The target was an RND transporter from Hyphomicrobiales, possibly just one domain of the full protein. Its binding site lay mostly on strands and neighbouring loops, where hydrophobic side chains and exposed backbone were flanked by charged residues.

Target sequence: MNGQLSVVRIDTGRAPSAPSQSSAQPAAANLPTVSGTVEKVDTGAGKITLDHGAIPNLNMDAMTMVFRAQDPAILKGVKAGDKVQFQADRVNGQISVISIRKAR

Starting minibinder, 87 residues long: SPPFPIKFDKGMLLAVRSTSKPIVSDALKAGKSKDEIMKLLRKALEKGMGKTEKGKEAVDAFLKFLELKDEINEDAVEDVVEFLMKQ

Predicted complex (target, then binder):
Amino acid sequence: MNGQLSVVRIDTGRAPSAPSQSSAQPAAANLPTVSGTVEKVDTGAGKITLDHGAIPNLNMDAMTMVFRAQDPAILKGVKAGDKVQFQADRVNGQISVISIRKAR
Amino acid sequence: SPPFPIKFDKGMLLAVRSTSKPIVSDALKAGKSKDEIMKLLRKALEKGMGKTEKGKEAVDAFLKFLELKDEINEDAVEDVVEFLMKQ
């Protein structure tokens, strides 16, 4: 059990503790969920343009801007015009989408 | 009295950088001229960030200083954003 003050410890009472990945970004559960509309997806470059609401963890107002998808696989099934909910963070100095899903 | 308008919102500047770098990269690969790159940037940045006064101020300042660069590349974008962040 030793030395696991290393970071991402979620005290939500969920016993099946996430495996201890040394991920630099916490799971999306620790980031605020932001609503937006997809303006453009560039799967070849791993980028997505979102018209989005405020992003509190980045101190960003609502705007339209380009995000990097660190994992391009999250862009599968997302297309221009889709309404989405997503989480974003700063990853290696770049504003990135961590997770994204279609809103109904 | 309002504060000096040269202090730019950092969130807007981060968005300017994040949006501008891929536009510039793609435009250079397509062989576009400086004038064409500046037009592409203005269109995208005004659409995305020009809806608020804070966004307009950041976009206008960014484009003004970027246009002064001899070459418009990702380093130029970074240089201008860093300069504006320090104001």

Binder helix 1 supplied much of the starting interface. Its M12 and A15 rested against target M63, with A15 also reaching target M65, while its S18 and T19 hydrogen-bonded to the backbone of target V66. From binder helix 2, G48 made a backbone hydrogen bond with target T64, and M49 lay against target M63.

All structures and binding effects described here were computed, and none was measured. Each mutant was compared with the baseline, meaning the best design up to that point, and every substitution was in the binder.

The first mutant, S25E in helix 1, was a better predicted binder than the starting design. Serine had made no lasting contact with the target, whereas glutamate just reached target K47. The contact was light, but a longer, negatively charged side chain plausibly benefited from being near a lysine. S25E was carried into the baseline.

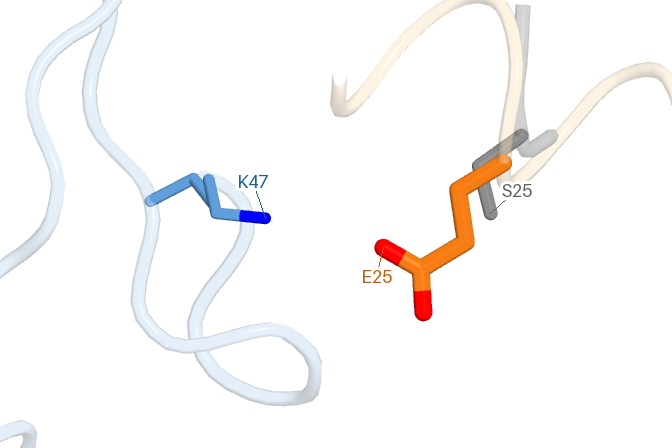
S25E beside target K47, with the old side chain in gray, the new one in orange and the target residue in blue. Throughout, dashed lines are the polar contacts of just the one model drawn; the text follows the consensus of the predictions, so the two can differ.

With L14V, also in helix 1, predicted affinity fell sharply. Leucine had rested against target I95, and the valine mutant could not be placed reliably on the target. Valine is shorter and branches next to the backbone, so it may have lacked the reach or suited the helix less well. Leucine was retained.

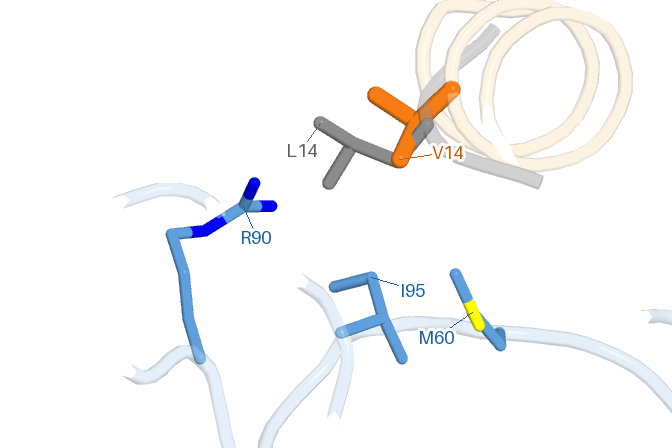
L14V with target M60, R90 and I95.

M49F, in helix 2, was predicted to weaken binding greatly. Methionine had lain against target M63, but phenylalanine left the complex without a dependable arrangement. A flexible methionine can adapt to its neighbours, and a rigid ring perhaps could not fit the same space. The baseline was unchanged.

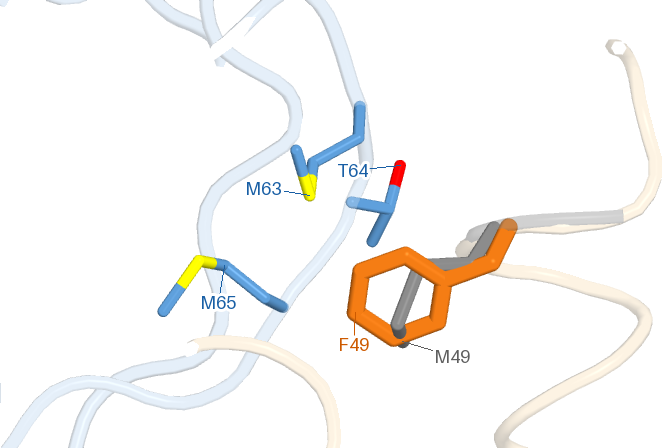
M49F laid onto the earlier design's pose, with target M63, T64 and M65.

The predicted effect of M12I, in helix 1, was positive. Isoleucine only grazed target M63, against which methionine had been well seated. Elsewhere, binder L14 gained contact with target R90, and binder A15 lost its contact with target M63. These shifts suggested a small resettling of the helix, though they did not clearly explain the gain. M12I joined S25E in the baseline.

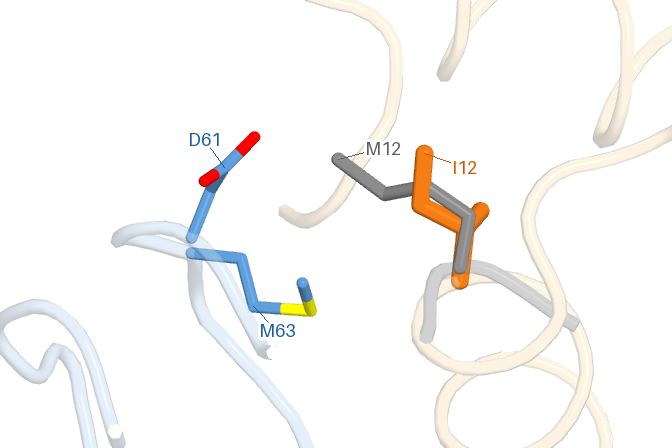
M12I near target D61 and M63.

S18N, in the middle of helix 1, gave a much poorer predicted binder. In this baseline the serine sat in light contact with target M65, V66 and I95, and with asparagine no trustworthy binding geometry emerged. Both residues are polar, so the larger amide may simply have lacked room. The substitution was dropped.

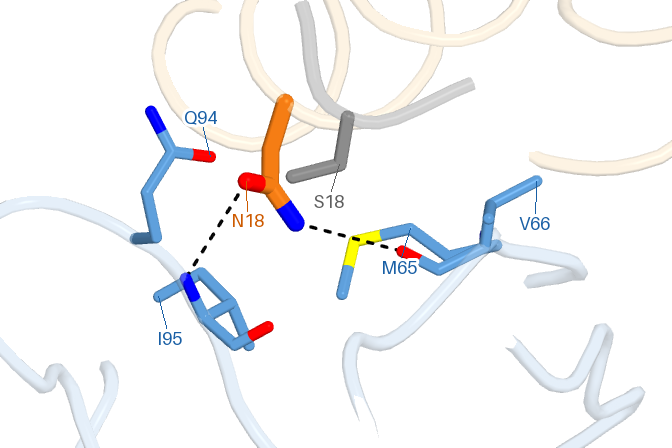
S18N among target M65, V66, Q94 and I95.

Predicted affinity was far lower with G48M, in helix 2. The glycine backbone had hydrogen-bonded to the backbone of target T64, whereas the mutant's position on the target was uncertain. Such a bond brings the chains close together, and glycine, having no side chain, probably made that approach easier. The baseline kept G48.

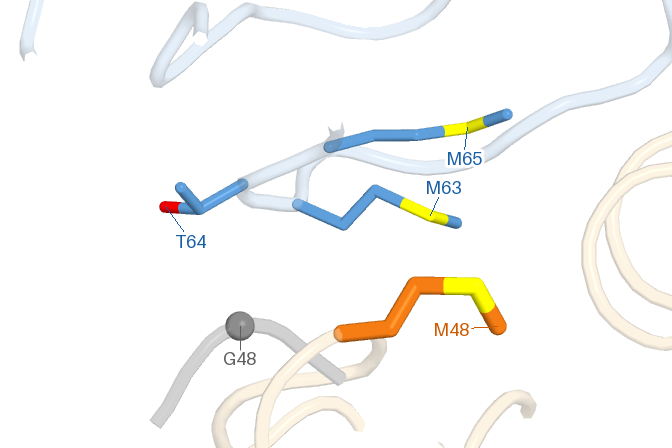
G48M alongside target M63, T64 and M65.

P22A, in helix 1, was predicted to strengthen binding greatly. Proline had leaned on target V66. Alanine kept that contact, settled against target K47 as well, and hydrogen-bonded to that lysine through its own backbone. Binder E25 now formed salt bridges with target K47 and R68. The gain came even though binder L14 lost contact with target R90 and binder D9 moved near the similarly charged target D61.

Proline lacks the backbone amide hydrogen used in helical bonding and tends to bend a helix. Replacing it may have let this stretch sit better against the target, which would explain why a residue one turn away also gained partners. P22A was carried forward with M12I and S25E.

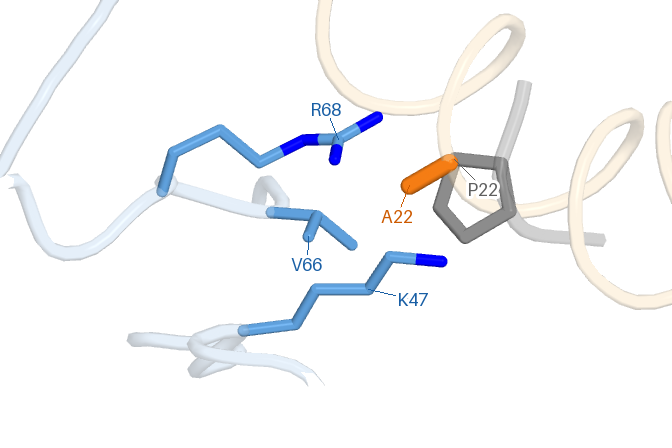
P22A with target K47, V66 and R68.

For S18Y, the predicted effect was strongly negative. In the updated baseline, this helix 1 serine hydrogen-bonded to the backbone of target V66 and nestled against target I95. The tyrosine mutant yielded no reliable complex. Tyrosine also has a hydroxyl, but carries it beyond a large ring, probably too far out to do the same job. Serine stayed.

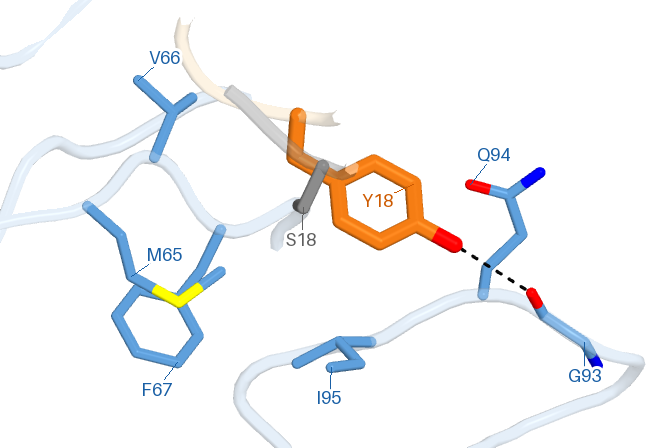
S18Y among target M65, V66, F67, G93, Q94 and I95.

D79N, in helix 4, left predicted affinity essentially unchanged. Neither aspartate nor asparagine made a persistent contact with the target, so removing a charge away from the interface apparently mattered little. The substitution was not adopted.

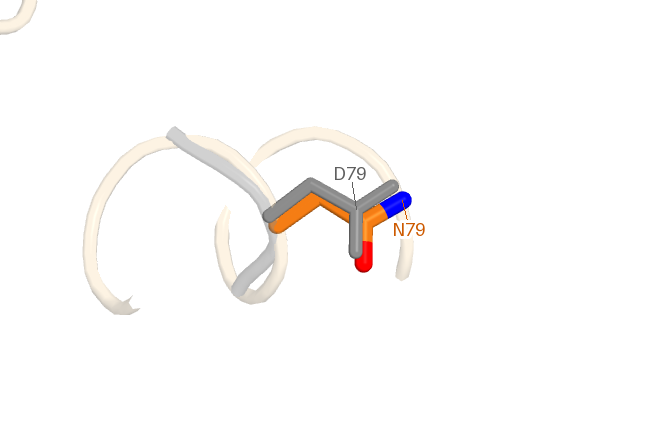
D79N, with no target residue close enough to be drawn.

Predicted affinity fell with E25L, back in helix 1. Glutamate had paired with target K47 and R68, while leucine found no stable partner. Target K47 also lost its hydrogen bond to the backbone of binder A22 and its salt bridge with binder D26, although binder D9 no longer sat near the like charge of target D61. The glutamate seemed to help hold the lysine where other binder residues could use it, and it remained in the baseline.

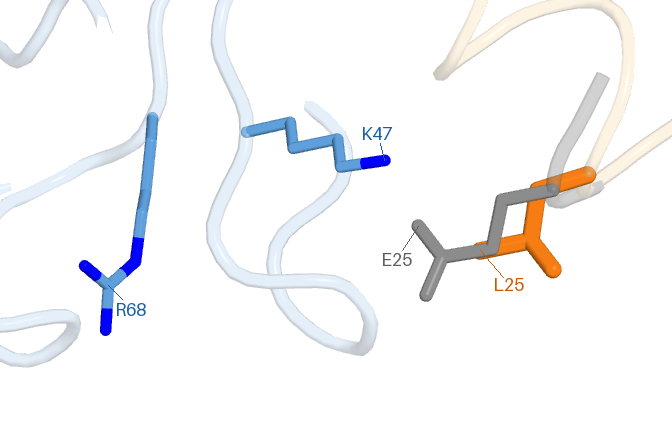
E25L opposite target K47 and R68.

The S18W mutant was a far poorer predicted binder. Where serine had bonded to the backbone of target V66 and touched target I95, tryptophan left no credible placement for the binder. As with asparagine and tyrosine, the likeliest reading was that the gap between helix 1 and the target was too narrow for a larger side chain. S18 was again retained.

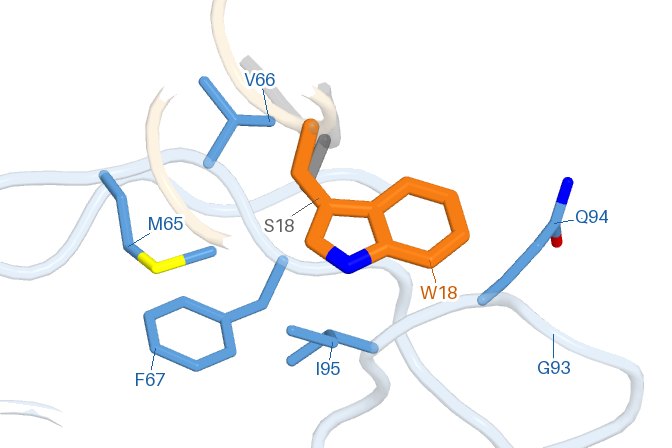
S18W with target M65, V66, F67, G93, Q94 and I95.

D26L, in helix 1, had a large negative predicted effect. Aspartate had been close to the like charge of target D42, but it had also formed a salt bridge with target K47. Leucine merely brushed target D42. The losses spread to the hydrogen bond from binder A22 to target K47, the salt bridge from binder E25 to target R68, and the contact of binder M49 with target M63. The aspartate's place in this network apparently outweighed any repulsion, and the baseline kept it.

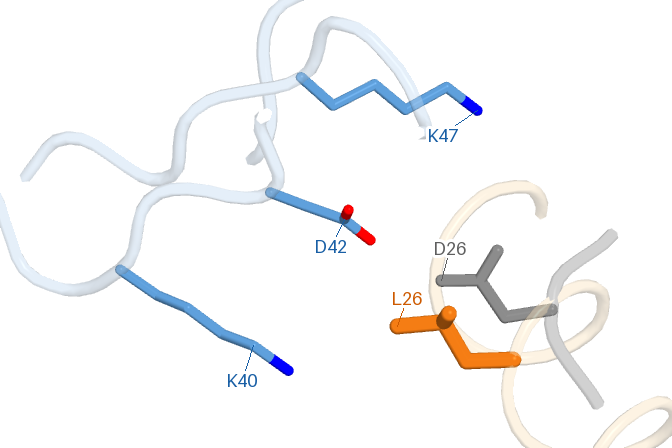
D26L near target K40, D42 and K47.

G48D, in helix 2, was predicted to weaken binding. Aspartate lay against target T64, but the backbone hydrogen bond to that residue was gone, and the new negative charge sat near target E39. Binder M49 also lost contact with target M63. Together with G48M, this suggested that a side chain here hindered the close approach of helix 2, with charge repulsion a possible added cost. Glycine stayed in place.

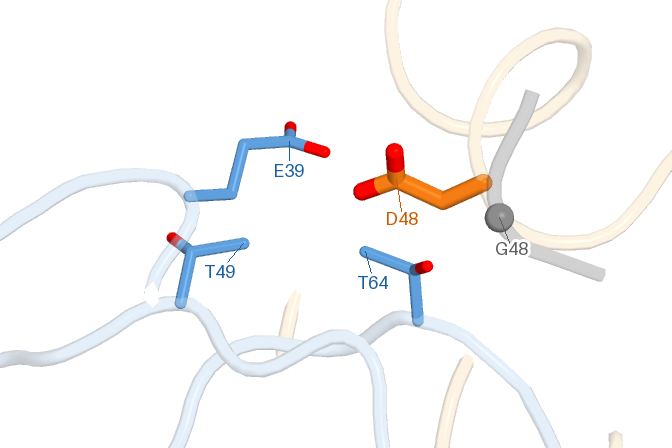
G48D with target E39, T49 and T64.

With the charge reversal E25K, predicted affinity fell steeply. The salt bridges from helix 1 position 25 to target K47 and R68 gave way to a glancing contact with target K47, which also lost its bonds to binder A22 and D26. Leucine had only removed the attraction, whereas lysine brought a positive charge toward a positive patch, which may explain the heavier penalty. E25 was retained.

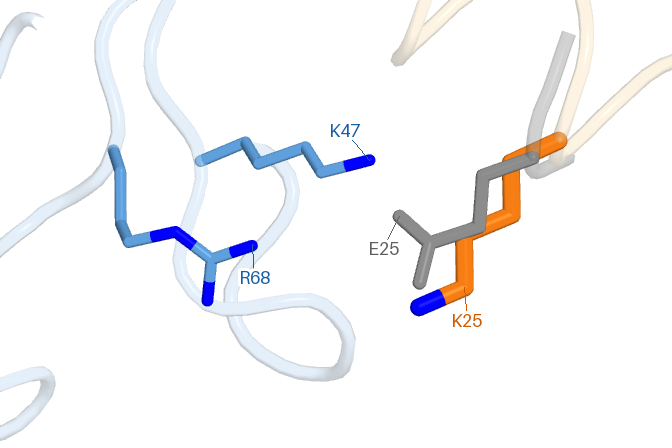
E25K beside target K47 and R68.

A15V, in helix 1, produced a much poorer predicted binder. Alanine had fitted against target M65, and the valine mutant had no well-defined bound position. Valine's extra methyl groups may have crowded a snug contact, and its lower preference for helices could also have contributed. The baseline did not change.

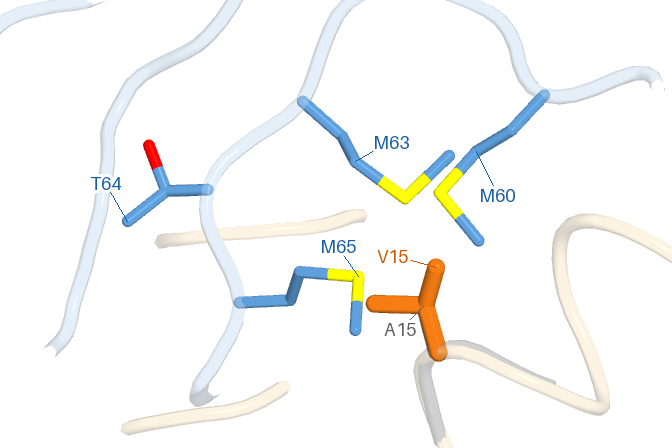
A15V laid onto the earlier design's pose, with target M60, M63, T64 and M65.

When M49F was tried again, now alongside M12I and P22A, predicted affinity was far lower than that of the baseline. Methionine had still been resting on target M63, and phenylalanine again gave no dependable complex. The changes in helix 1 had apparently not made room for a ring on helix 2, and methionine was kept.

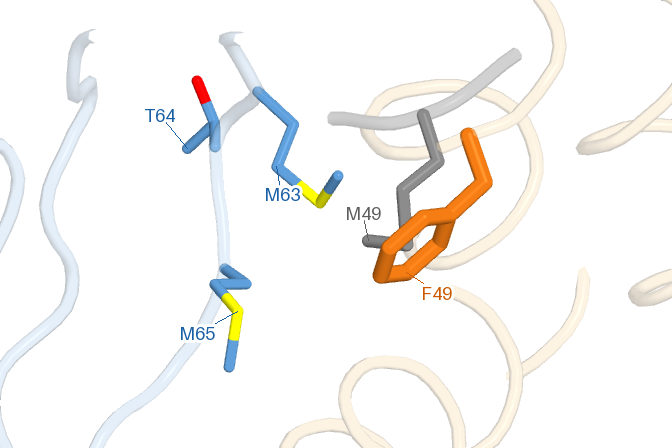
M49F with target M63, T64 and M65.

The predicted effect of R17M, in helix 1, was about neutral. Arginine had sat near the like charge of target R90, while methionine only skimmed target R90 and G93. Binder E74 also gained a salt bridge with target R68. These changes looked favorable, so the contacts did not explain the lack of improvement. R17M was not carried forward.

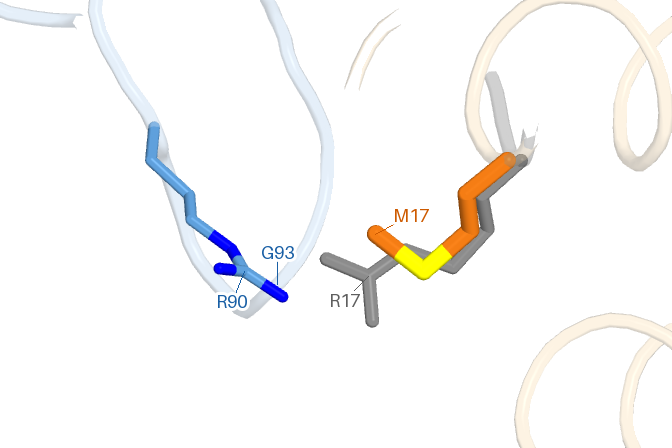
R17M near target R90 and G93.

With L14E, also in helix 1, predicted affinity held roughly level. Leucine's hydrophobic contact with target I95 was exchanged for a salt bridge with target R90, plausibly an even trade. Set beside L14V, this suggested that reach or helix compatibility mattered more here than hydrophobicity alone. Leucine remained in the baseline.

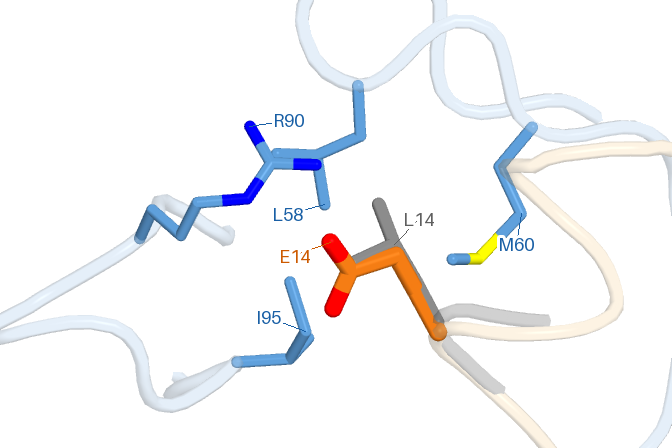
L14E with target L58, M60, R90 and I95.

The best design overall was the baseline established by the P22A mutant. It combined M12I, P22A and S25E, and was a far better predicted binder than the starting design, with a confidently modelled interface.

Final sequence: SPPFPIKFDKGILLAVRSTSKAIVEDALKAGKSKDEIMKLLRKALEKGMGKTEKGKEAVDAFLKFLELKDEINEDAVEDVVEFLMKQ

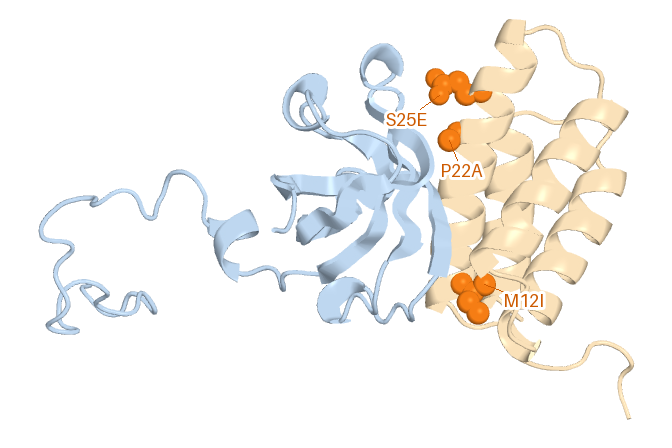
The whole final complex, with the target in pale blue, the binder in pale orange and the side chains of M12I, P22A and S25E as orange spheres.

Taken together, the predictions favored a binder that approached the target's exposed backbone closely, using small residues at the centre of the interface. On helix 1, these were A15 against target M65, S18 and T19 bonded to the backbone of target V66, and A22 against target K47 and V66. On helix 2, G48 met the backbone of target T64, and the flexible M49 covered target M63. Nearby, binder position 12 favored isoleucine over methionine, while position 14 accepted either leucine reaching target I95 or glutamate reaching target R90.

Around that centre, the predictions favored complementary charge, above all acidic side chains at binder positions 25 and 26 facing the patch formed by target K47 and R68. Binder K47 and K54 also paired with target E39 and D61, respectively, although they, like binder T19, were never varied. Binder positions 17 and 79 tolerated the substitutions tried. The choices the predictions argued against were larger side chains at binder positions 15, 18 and 48, valine at 14, proline at 22, phenylalanine at 49, and loss of the negative charge at 25 or 26.